User: A loop phenylalanine sits among many charged residues at this site on the target, a DUF7716 domain-containing protein from Sorangium. The binder is a nanobody, numbered sequentially rather than by an antibody scheme.

Target: MGTPLLKEVLQNWQKYEPDDDIYVPSGTIVTLDTPVTILPFDRHRPRRFEDLEYILSFEQVRDAIVGLEAQLRRETSAEERLAAVLHYARYDAFIDPQHVSVGRLRE

Starting nanobody: QVQLQESGGGLVQPGGSLRLSCAASGSISRFRYLGWYRQPPGKQREWVATILRSGRIYYADSVKGRFAISRDNAKNTVYLQMNDLKPEDTAVYYCNAYTPRSDSWGQGTQVTVSS

Backbone model:
């Protein structure tokens, strides 16, 4: 399909254009296996269209991940990145480090 | 939801300058974009300028080279510097702050450019 999974996007977030938007299928539970659609910024594109729903731009993904890693003082797992990104998308706020999964080495 | 309040409008002669400010009641750093729109008398609201969270800036063709959008995240304020003003710039100017969860608008400030 050529549509990347969210896990790949979160593991390689630095390779993407900061102003590109990330869309997921509407009405589904977002997981690391969720296929994502990446589109360039468009001021006119609505939050939901064509059965897709906007979650964040890559610049916001970077802030969520970098912010969490700065607080934890270590790299984060894909699971921790998902939690941080979904929290940021839902609440417009950084996740509290005590609410993320245990580190990637033991999970 | 942040509250937005514009200021800095007024009456100015053609060729003059004004600086509009938009004070937010909370953080503006998280918004996907911030912008200015205007509504000329008897016309529909039209887009003027946008600044993305990344810092990338876009302008309507009619204001390029004359207007400059900027922001100060520490002061939670968005600015529109308007130079070389023309009668067709007469409008109510609105500040806008957008995320998918929040589309906030100010109440507007009147700019009148008249000889």

What are the answers based on?

Reply: Every structure and binding outcome here is a computational estimate, and none is measured. Each mutant is compared with the current lead, initially the starting nanobody.

User: In the binder's CDR1, R30 forms a salt bridge with target D92, and Y33 rests against that phenylalanine, F41. What do R30K and Y33E do together?

Reply: They are predicted to be tolerated, and the lead is unchanged. K30 only grazes D92, while E33 still meets F41. A new salt bridge from binder R32 to target D19 may compensate.

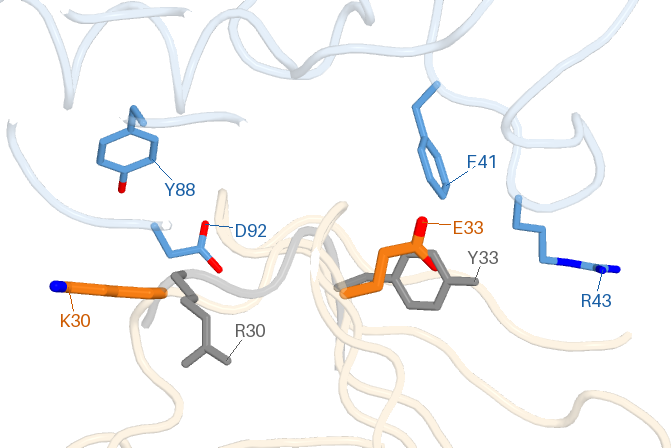
R30K and Y33E near target F41, R43, Y88 and D92, with old side chains gray, new ones orange and target residues blue. Here and below, any dashes link polar atoms that lie close in one sampled model; the discussion ignores those that don't recur across predictions.

User: Y58 in CDR2 also leans on target F41. What about Y58E?

Reply: It is predicted to strengthen binding and becomes the current lead. Glutamate hardly reaches F41, so the contacts don't explain the gain.

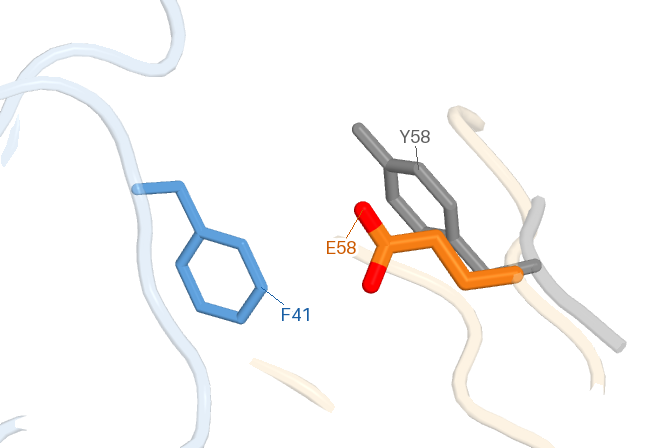
Y58E beside target F41.

User: L52 in CDR2 touches target D19 and F41. P100 in CDR3 touches target Y54 and hydrogen-bonds to R47 through its backbone. How does L52F with P100R fare?

Reply: This mutant underperforms badly in silico and is dropped. No reliable binding arrangement emerges. Either larger side chain might crowd the interface.

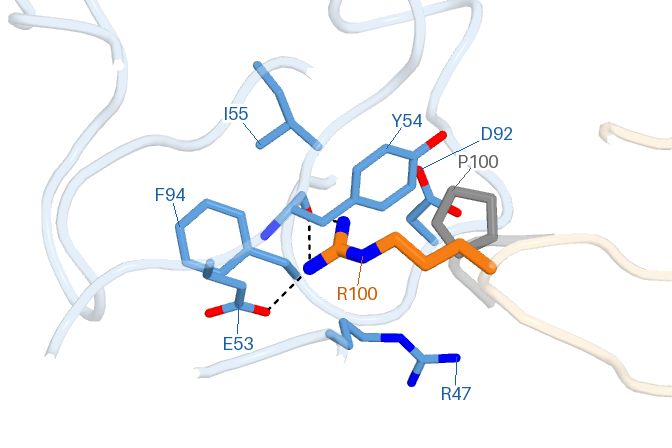
P100R near target R47, E53, Y54 and D92.

User: In the current lead, R30 lies against target D92 and hydrogen-bonds to its backbone. And R30K alone?

Reply: Predicted binding is about the same, so R30 stays. Lysine keeps the backbone bond, suggesting that either long, basic side chain can supply it.

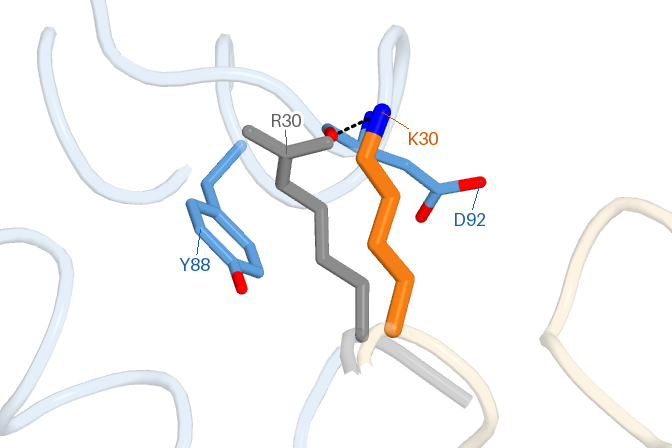
R30K near target Y88 and D92.

User: T99 in CDR3 only brushes target D92, which R30 contacts. What happens with R30I plus T99N?

Reply: The pair is predicted to be advantageous, and both carry forward. I30 lies against D92, and its backbone hydrogen-bonds to target Y88. N99 bonds to target Q60 and D92, plausibly because an amide can both donate and accept hydrogen bonds. This comparison cannot divide the credit.

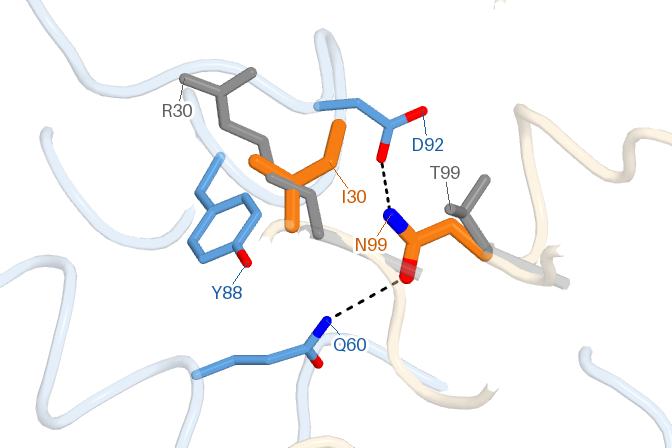
R30I and T99N near target Q60, Y88 and D92.

User: R53 in CDR2 forms salt bridges with target E59 and D63 and touches Q60, but sits close to target R62. What does R53Q do?

Reply: It outperforms in silico and joins the lead. Glutamine hydrogen-bonds to target Q60, D63 and Y88, while binder R56 gains a salt bridge to target D19. A neutral amide probably suits this mixed-charge patch by bonding without repelling R62.

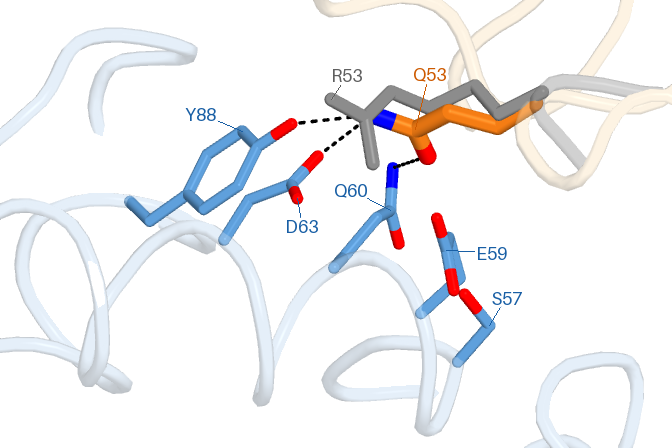
R53Q near target E59, Q60, D63 and Y88.

User: R32 in CDR1 forms a salt bridge with target D21, bonds to the D19 backbone and touches F41, Y54 and S57. Y33 also touches F41. What about R32Y with Y33T?

Reply: Together they are predicted to weaken binding greatly, and neither is kept. T33 still meets F41, but Y32 finds no stable partner. Losing arginine's network is the likelier cause, though the mutations are not separated here.

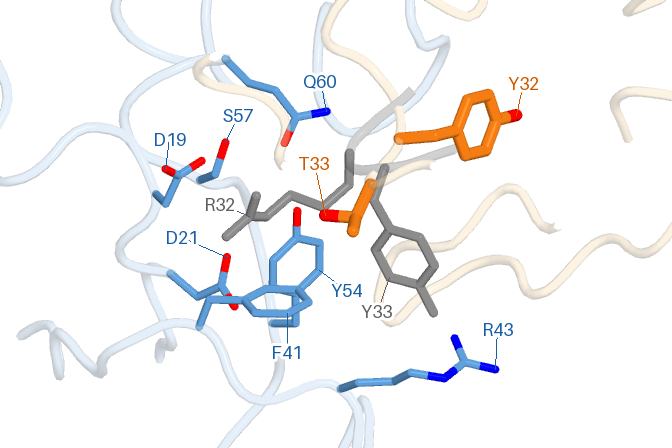
R32Y and Y33T near target D19, D21, F41, Y54 and S57.

User: Q53 bonds to target Q60, D63 and Y88, and N99 to Q60 and D92. How do Q53D and N99K compare?

Reply: They are predicted to be severely damaging, so both amides stay. K99 forms a salt bridge with D92 but loses the Q60 bond. D53 trades its three hydrogen-bond partners for target S57 and approaches the negative D19. Repulsion and lost bonds could both contribute.

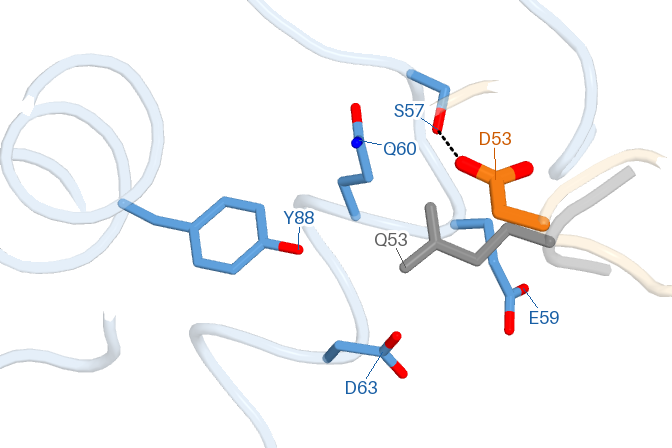
Q53D near target S57, E59, Q60, D63 and Y88.

User: What if R32Y, at the residue bridging to target D21, is paired with Q53R, at the one bonding to Q60, D63 and Y88?

Reply: The mutant falls far below the current lead in silico and is set aside. Its placement on the target is too uncertain to read contacts. Earlier designs dock with R53, which casts more suspicion on R32Y.

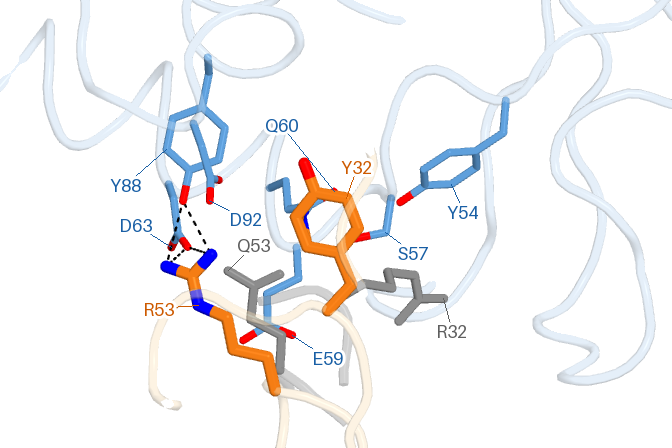
R32Y and Q53R near target Y54, E59, Q60, D63 and Y88.

User: P100 sits against target R47 and Y54. What does P100R do by itself?

Reply: It is predicted to weaken binding, so proline remains. Arginine adds a salt bridge to target E53 and bonds to the backbones of Y54 and A89, yet puts positive charge near R47. That repulsion, or losing proline's rigidity, may outweigh the extra contacts.

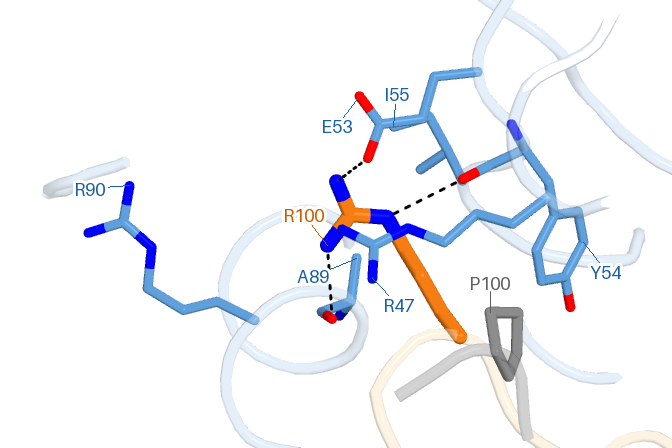
P100R near target R47, E53, Y54 and A89.

User: N99 links target Q60 and D92. And N99S?

Reply: Serine underperforms in silico and is not adopted. It bonds only to D92, and binder Q53 also stops nestling against Q60. Serine seems too short to span both partners, supporting a role for N99 in the earlier paired gain.

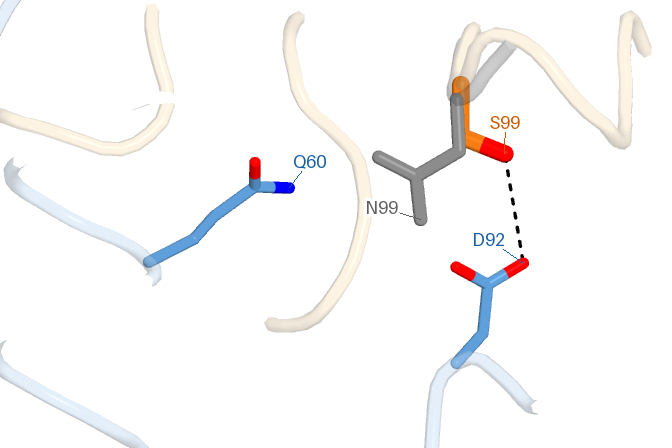
N99S near target Q60 and D92.

User: S102 in CDR3 makes only glancing contact with target D92. What about S102N?

Reply: It is predicted to be tolerated, without displacing the lead. Asparagine is just as marginal at D92, so this position probably lies at the rim.

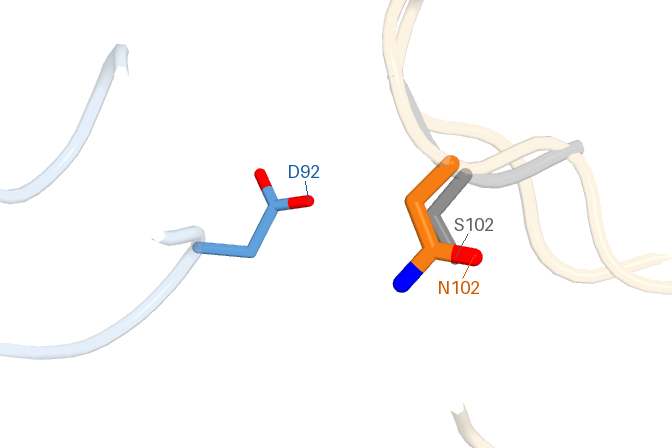
S102N beside target D92.

User: R32 engages target D19, D21, F41, Y54 and S57. How does R32I fare?

Reply: This single mutation is predicted to be very damaging and is discarded. The complex has no dependable arrangement. Isoleucine offers neither the charge nor the hydrogen-bond donors for D21 and D19, suggesting that R32 anchors the interface.

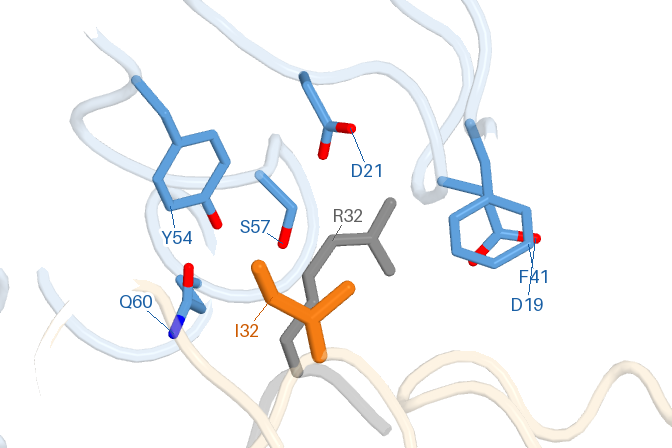
R32I near target D19, D21, F41, Y54 and S57.

User: What about R32G with P100A, given that R32 pairs with target D21 and P100 touches R47 and Y54?

Reply: In silico the pair underperforms by a wide margin, and the lead stands. G32 merely skims target Q60, while A100 stays against Y54 and bonds to R47 through its backbone. Binder Y33 picks up a bond to D21, apparently too little to replace R32, though P100A may share the blame.

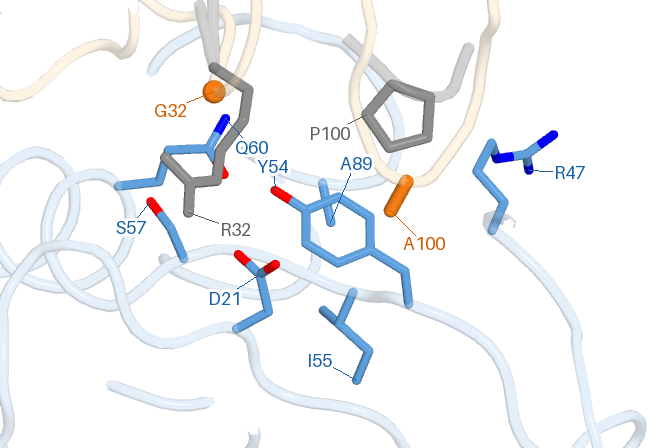
R32G and P100A near target D21, R47, Y54 and Q60.

User: F31 in CDR1 scarcely contacts target Q60. What does F31P do?

Reply: It is predicted to weaken binding, so F31 stays. Proline makes no lasting contact. Neighboring I30 loses its bond to target Y88 and its contact with D92, while binder S29 meets both residues instead. Proline's constrained backbone probably reshapes the loop.

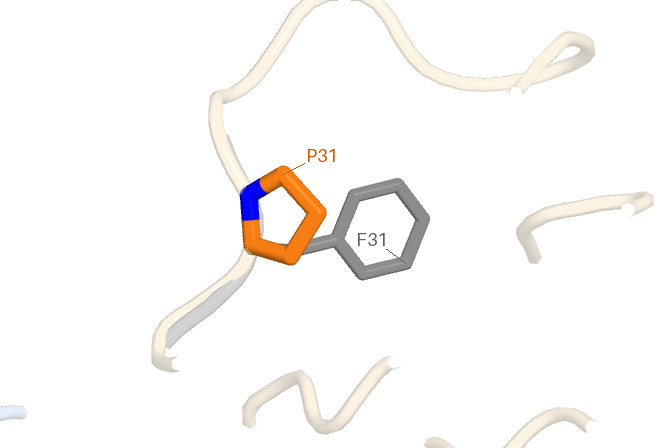
F31P, with no target residue close enough to be drawn.

User: I30 touches target Y88 and D92. R101 in CDR3 sits near target R47, forms a salt bridge with E53, bonds to the A89 backbone and touches R90. How about I30K with R101H?

Reply: The combination is predicted to be damaging and is not kept. K30 retains Y88 and reaches target Q60 and F94, but H101 is only loosely near R47, E53 and A89. Lysine at 30 is tolerated earlier, albeit in place of arginine, so losing R101's bonds is a plausible but unproven cause.

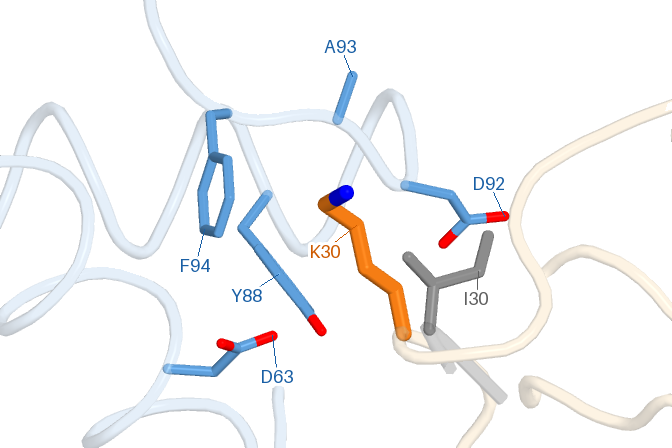
I30K near target Y88, D92 and F94.

User: Which design comes out best?

Reply: The one carrying R30I, R53Q, Y58E and T99N. It far outperforms the start in silico, with moderate confidence in its modelled interface.

Final nanobody: QVQLQESGGGLVQPGGSLRLSCAASGSISIFRYLGWYRQPPGKQREWVATILQSGRIEYADSVKGRFAISRDNAKNTVYLQMNDLKPEDTAVYYCNAYNPRSDSWGQGTQVTVSS

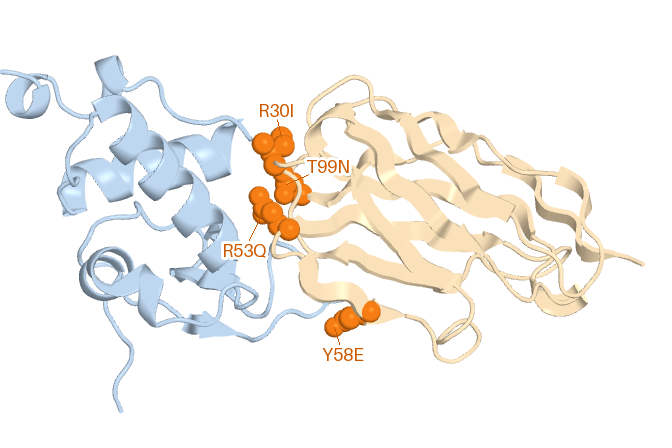
The final complex, with the target pale blue, the binder pale orange and side chains that differ from the start as orange spheres.

User: What does this target want from a binder?

Reply: Above all, the predictions favor arginine at binder position 32, reaching target D21 and the D19 backbone while lying against F41. They favor neutral amides at 53 and 99, sharing target Q60 and linking it to D63, Y88 and D92. They also favor keeping I30 against Y88 and D92, compact P100 beside R47, and R101 reaching E53. Glutamate is preferred to tyrosine at 58 for unclear reasons, and 102 accepts either small polar residue tried.

They argue against replacing R32, shortening N99, or putting proline at 31 or arginine at 100. Charged residues at 53 and 99 also fare worse, though the evidence at 99 comes from a double mutant. On this charged surface, well-placed hydrogen bonds can be predicted to serve better than added salt bridges.